Interviewer: The target is cytokinin riboside 5'-monophosphate phosphoribohydrolase: MKKRISVIGAGECGPDVEAVAHRLGTLIAQNGFDLLCGGRMGVQRAACRGAKEAGGFTIGLLPGLDFTQANEFVDVPVVTGLGHMRNFLVVKNGAAAVAVEGGAGTLSEIGLAMKSGIPVVAIGRWSGVDGVRAARDADEAMDIVLSLVGR

The starting minibinder is: HNMTPKEREKAAIRKEISALLFVLDVLDNSEDFMREIHAELQAAGNTPQNVKPMRVVRGFLIRSKALKGAIKRRIRALERRLRQ

Predicted complex (target, then binder):
Amino acid sequence: MKKRISVIGAGECGPDVEAVAHRLGTLIAQNGFDLLCGGRMGVQRAACRGAKEAGGFTIGLLPGLDFTQANEFVDVPVVTGLGHMRNFLVVKNGAAAVAVEGGAGTLSEIGLAMKSGIPVVAIGRWSGVDGVRAARDADEAMDIVLSLVGR
Amino acid sequence: HNMTPKEREKAAIRKEISALLFVLDVLDNSEDFMREIHAELQAAGNTPQNVKPMRVVRGFLIRSKALKGAIKRRIRALERRLRQ
């Protein structure tokens, strides 16, 4: 069974953040991981695109019951009906979580991951949080993921 | 590639089984975690604050069980096709 890497981050982002997320998704797939996310927009969408372009699988755990809310690059949308509790499943199902920017929702997912013993690598805004592993870019983030979880 | 149409069909079936097994694993892990949450809510008692979260968790567990059943049936059907 392939390991999964969870991607969390900004729900809206500009081209620079999109490029980081896209590169991260590409690297996740190229290193033989499946990509897991909340199935939504911004960082999640860009990472899903990168993974799919590299031949990887993407799964999105949606908060409601409407499959059509998944971004177009999600291979397997799963409606949960859990609302905010769905965020816990996104991080819990990953061997590691990688955060790219993001606001309070991303910070809460980082906290949930750490409480659950899931390693967190952060690029950008939350890279300074005590207990997360800081990365400057997607390539460094993937190096850290590989050191923590292997292949 | 020198694959026959039958060999291509079997390769596509194996790929679908792999994807379905991935979804089963995510659902299994999610159920395990949500059962832990359910147990914690149950131990805290039936307070007004716990009623909605308990219902939401139960709903997920019911839907997840049904989806897993459908996925397992699909996998078994695909495995039968591989043996033909």

Designer: All the structures here are computed, so every effect on binding is a prediction rather than a measurement.

Interviewer: How does swapping the binder's valine 26 to arginine alter the interaction?

Designer: The predicted interaction is greatly diminished. Val26, on the binder's first helix, rests against the target's Arg4 and Asn93. The variant has no reliable pose, but a long, positive side chain would plausibly crowd this spot and repel Arg4.

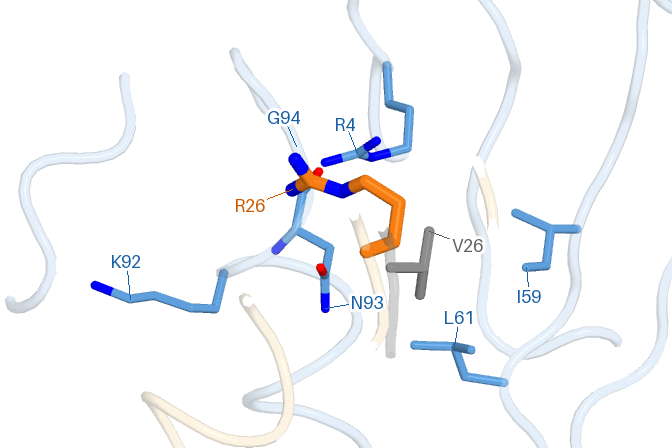
Valine 26 to arginine, overlaid on the earlier pose, with the old side chain gray, the new one orange and target residues, including Arg4 and Asn93, blue. Each close-up shows one of several predicted models, with close polar atoms joined by dashes; the text goes by what most predictions agree on, which may be fewer bonds.

Interviewer: Imagine changing only leucine 27 to phenylalanine. How does affinity compare with the start?

Designer: Predicted affinity is lower. Leu27, also on the first helix, only grazes the target's Val78. The variant can't be placed with confidence, so I can only suspect that a rigid ring fits less easily there.

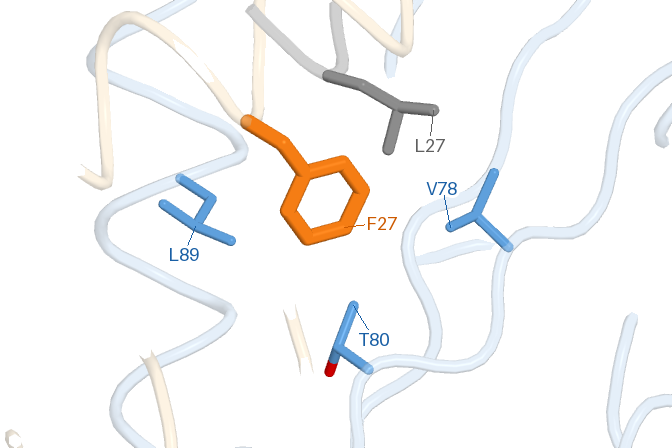
Leucine 27 to phenylalanine, beside target Val78, Thr80 and Leu89.

Interviewer: Is binding preserved with leucine 27 to arginine?

Designer: No, it's predicted to fall sharply, and no dependable pose emerges. Leucine's contact with target Val78 is slight, but putting a charge near that nonpolar side chain may be costly.

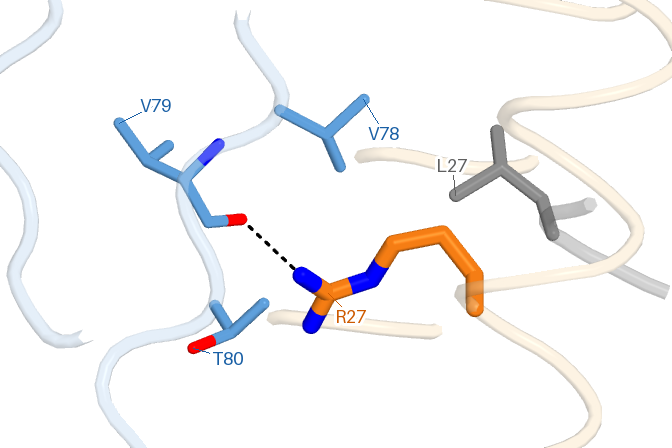
Leucine 27 to arginine, beside target Val78, Val79 and Thr80.

Interviewer: Should I expect serine 30 to methionine to leave binding intact, or change it?

Designer: Expect a change for the worse. Ser30, on the first helix, sits against target Leu89 and hydrogen bonds to Asn93. Methionine's placement is uncertain, but it lacks the hydroxyl and probably needs more room.

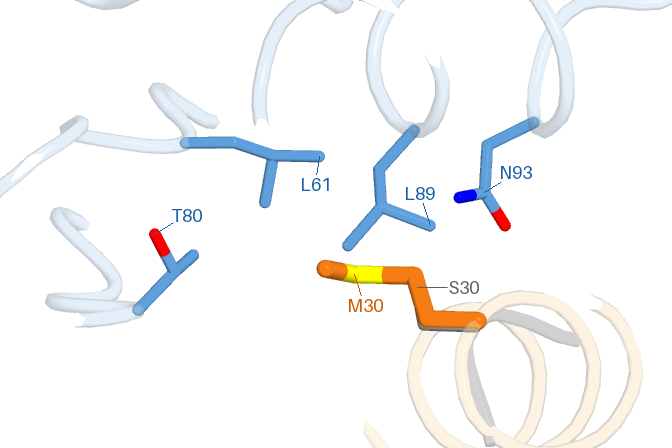
Serine 30 to methionine, overlaid on the earlier pose near target Leu89 and Asn93.

Interviewer: What does aspartate 25 to isoleucine do to the interaction?

Designer: It weakens it greatly in the prediction. From the first helix, Asp25 touches target Met1 and forms a salt bridge with Arg4. The variant has no trustworthy pose, but isoleucine cannot pair with a charge, which likely explains the loss.

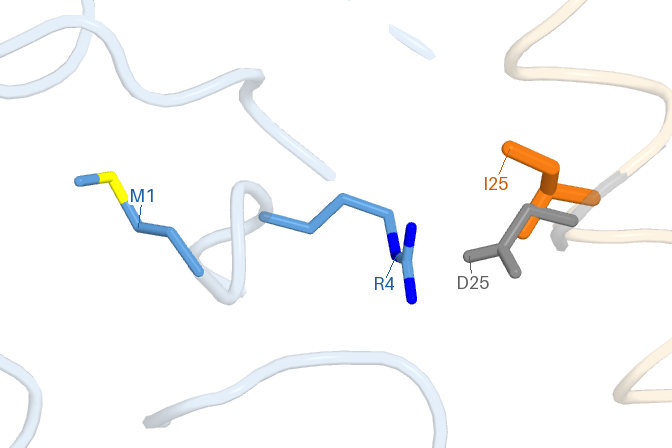
Aspartate 25 to isoleucine, with target Met1 and Arg4.

Interviewer: How would affinity compare with just methionine 34 to phenylalanine?

Designer: Computed affinity is lower, so the starting design remains the current lead. The binder's Met34, on the first helix, nestles against target Leu82 and Leu89. The new arrangement is unresolved, though a flexible chain may suit those leucines better than a flat ring.

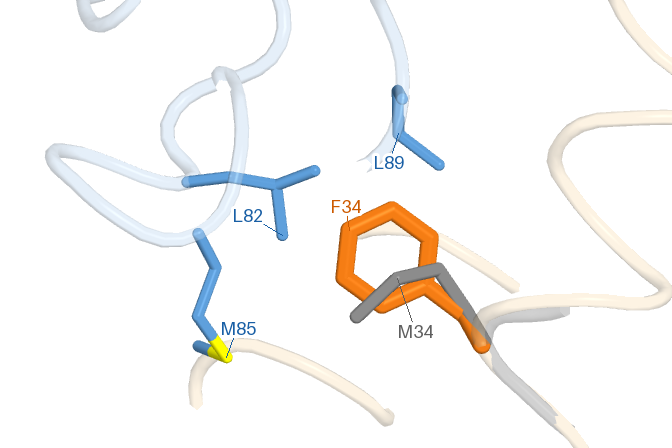
Methionine 34 to phenylalanine, overlaid on the earlier pose near target Leu82, Met85 and Leu89.

Interviewer: Does binding hold up with alanine 19 to asparagine?

Designer: It's predicted to improve greatly, and this variant becomes the current lead. Both side chains meet target Phe57 from the first helix. Binder Val23 now reaches Phe57 too, while binder Lys15 leaves it and binder Phe33 loses target Lys92. The helix may settle differently, but these contacts don't explain so large a gain.

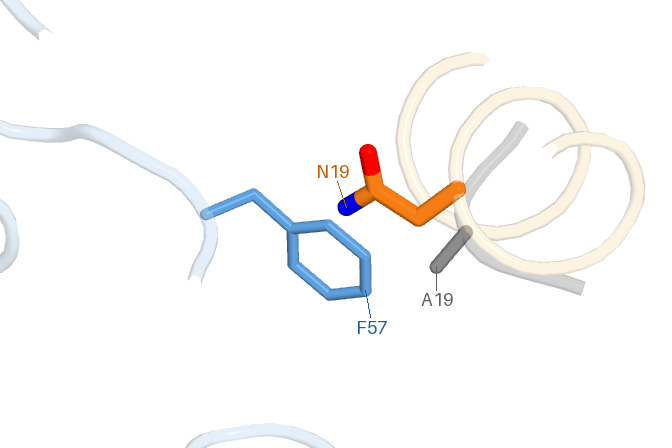
Alanine 19 to asparagine, beside target Phe57.

Interviewer: With Asn19 in place, should I expect serine 30 to histidine to change binding?

Designer: Yes, expect it to get much worse. There is no reliable pose. Histidine can hydrogen bond, but its ring is probably too large to reproduce serine's fit against target Leu89 and Asn93.

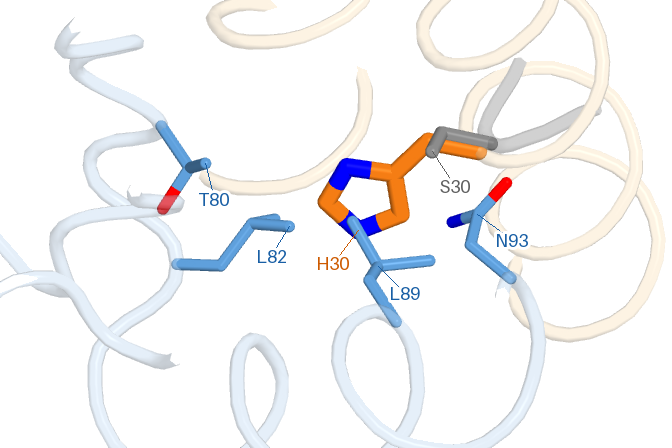
Serine 30 to histidine, overlaid on the earlier pose near target Leu89 and Asn93.

Interviewer: And how does serine 30 to isoleucine alter the interaction?

Designer: The modelled interaction is much weaker, and the pose is uncertain. Isoleucine might suit target Leu89, but its side chain cannot hydrogen bond to Asn93. Together with methionine and histidine, it suggests that this position needs something small and polar.

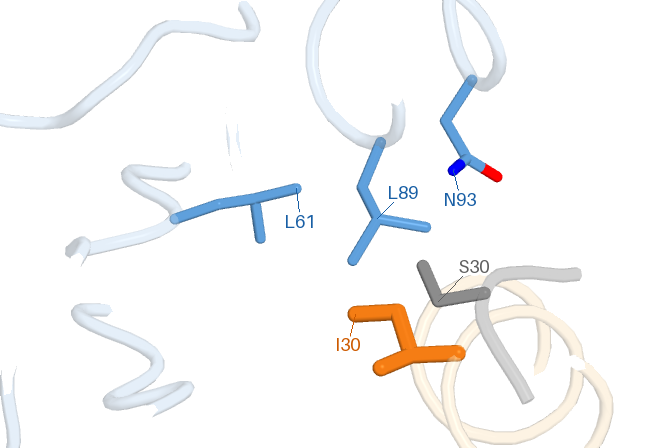
Serine 30 to isoleucine, among target Leu61, Leu89 and Asn93.

Interviewer: Suppose the only difference from the current lead is phenylalanine 60 to valine. How does affinity compare?

Designer: It's predicted to be far lower. Phe60, on the second helix, covers target Thr80, Leu82 and Leu89. The variant can't be positioned reliably, but valine, although hydrophobic, is presumably too short to span that patch.

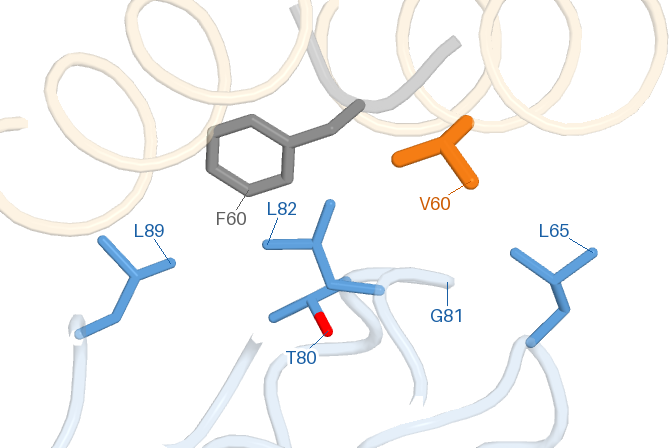
Phenylalanine 60 to valine, with target Thr80, Leu82 and Leu89.

Interviewer: Is binding preserved with proline 53 to glutamate?

Designer: Preserved and improved, by prediction, so Glu53 joins Asn19 in the current lead. Proline, on the second helix, only brushes target Met85, whereas glutamate lies against it. Binder Met34 also reaches Met85, and binder Phe33 regains target Lys92. Glutamate's longer carbon chain may supply the packing, and removing proline may let the helix adjust.

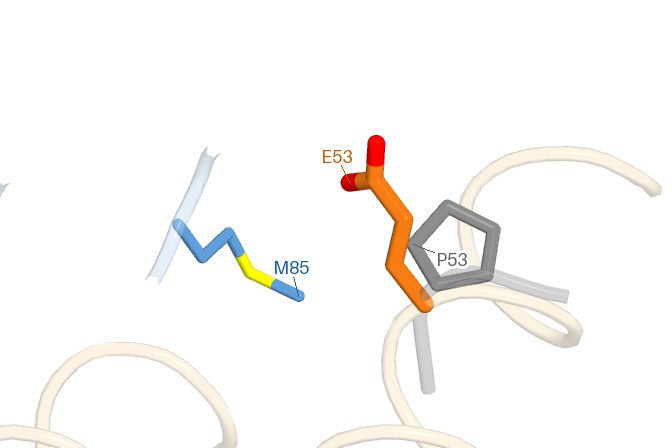
Proline 53 to glutamate, beside target Met85.

Interviewer: Would you expect valine 23 to leucine to leave binding intact?

Designer: No, I'd expect a large drop. Val23, on the first helix, contacts Phe57, Ile59 and Val76 on the target's strands. Leucine keeps only Val76. Both are hydrophobic, so valine's compact, branched shape seems to be what matters.

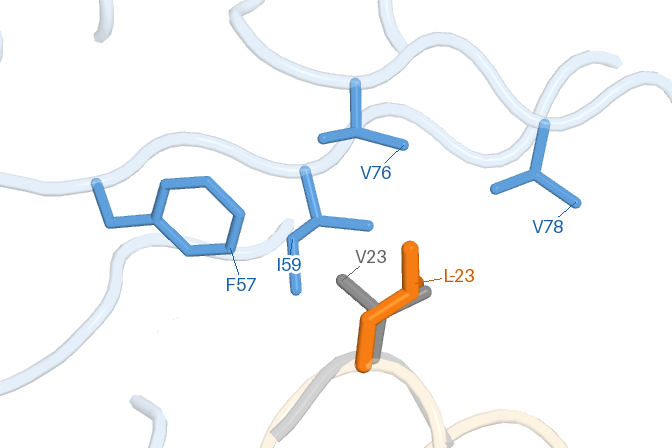
Valine 23 to leucine, with target Phe57, Ile59 and Val76.

Interviewer: How does the binder's valine 57 to glutamate affect the interaction?

Designer: The computed interaction is strongly diminished. This second-helix position touches target Met85 either way, but neighboring binder Val56 loses its contact with Met85. A charge here may be partly buried and disturb the nonpolar packing, even though glutamate is favored a turn away.

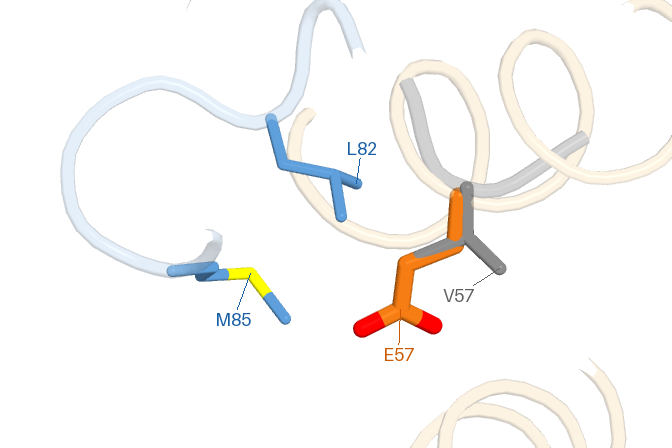
Valine 57 to glutamate, near target Leu82 and Met85.

Interviewer: Picture the current lead with phenylalanine 22 to serine. Where does its affinity stand?

Designer: Far higher in the prediction, and Ser22 is carried forward. Phe22, on the first helix, lies against target Arg4, Asp34, Phe57 and Ile59. Serine instead hydrogen bonds to Arg4 and Asp34, and a backbone hydrogen bond also links it to Arg4. Binder Asp25 gains packing against target Met1 and Arg4. Those charged target residues apparently prefer a small polar partner to a ring.

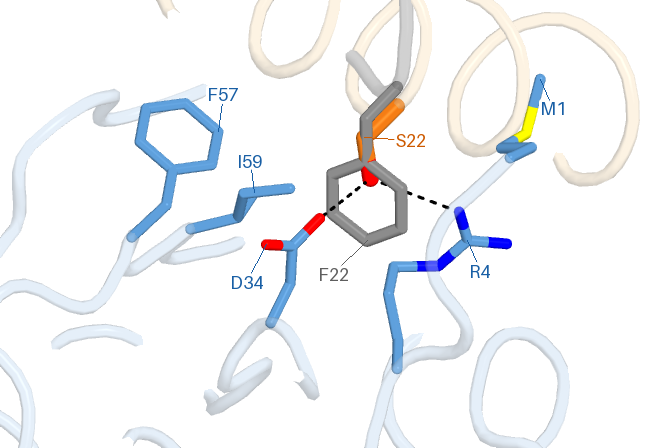
Phenylalanine 22 to serine, with target Arg4, Asp34, Phe57 and Ile59.

Interviewer: Is binding maintained with phenylalanine 33 to isoleucine?

Designer: Yes, predicted binding is essentially preserved, and the current lead keeps Phe33. This first-helix ring touches target Phe88 and Lys92. Isoleucine touches Leu89 and Lys92 instead, while binder Ile37 picks up Phe88. Binder Ser22 loses its hydrogen bonds to target Arg4, and binder Asp25 its packing there, so gains and losses may cancel.

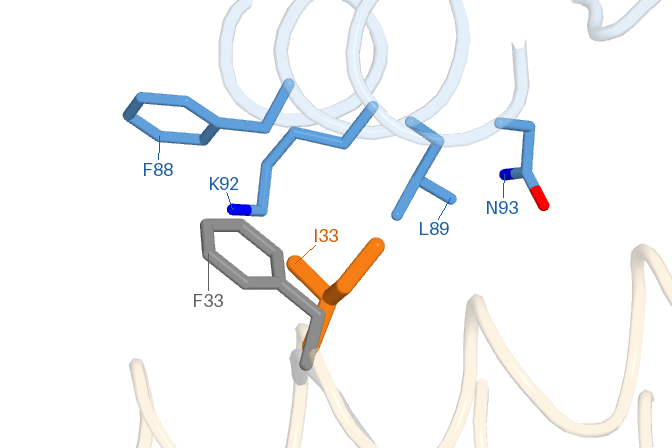
Phenylalanine 33 to isoleucine, near target Phe88, Leu89 and Lys92.

Interviewer: Should I expect asparagine 29 to serine to change binding?

Designer: Expect it to stay about the same, so Asn29 stays. From the first helix, it hydrogen bonds to the backbone of target Lys92, and both touches and hydrogen bonds to Asn93. Serine keeps only the bond to Asn93, which suggests the other contacts add little.

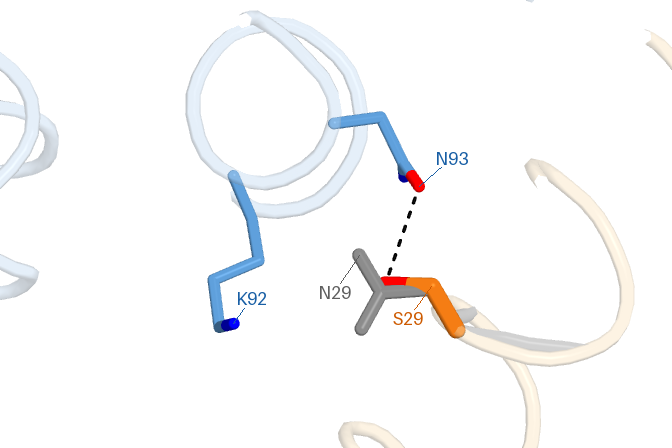
Asparagine 29 to serine, with target Lys92 and Asn93.

Interviewer: Which design comes out best overall?

Designer: The one combining alanine 19 to asparagine, phenylalanine 22 to serine and proline 53 to glutamate. It has a confidently modelled interface and is predicted to bind far better than the start.

Its sequence is: HNMTPKEREKAAIRKEISNLLSVLDVLDNSEDFMREIHAELQAAGNTPQNVKEMRVVRGFLIRSKALKGAIKRRIRALERRLRQ

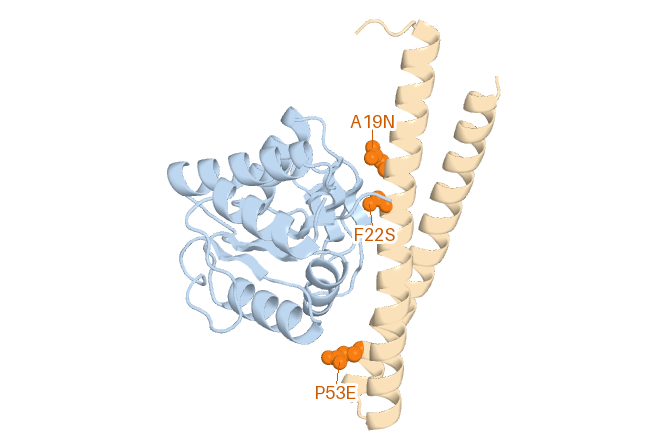
The whole final complex, with the target pale blue, the binder pale orange and the side chains of binder Asn19, Ser22 and Glu53 as orange spheres.

Interviewer: So what does this target want from a binder?

Designer: The predictions favor polar partners for its polar residues: Ser22 for target Arg4 and Asp34, negatively charged Asp25 for Arg4, and small Ser30 for target Asn93. Around these, they favor hydrophobic binder residues of the appropriate shape: compact valines at 23, 26 and 57, leucine at 27, flexible Met34, and broad Phe60 over target Leu82 and Leu89. They also prefer Asn19 beside target Phe57 and Glu53 beside target Met85, while tolerating serine at binder position 29 and isoleucine at 33.

On the binder, they argue against extra bulk at 23 or 30, phenylalanine at 22, 27 or 34, arginine at 26 or 27, glutamate at 57, shrinking Phe60, and giving up Asp25's salt bridge.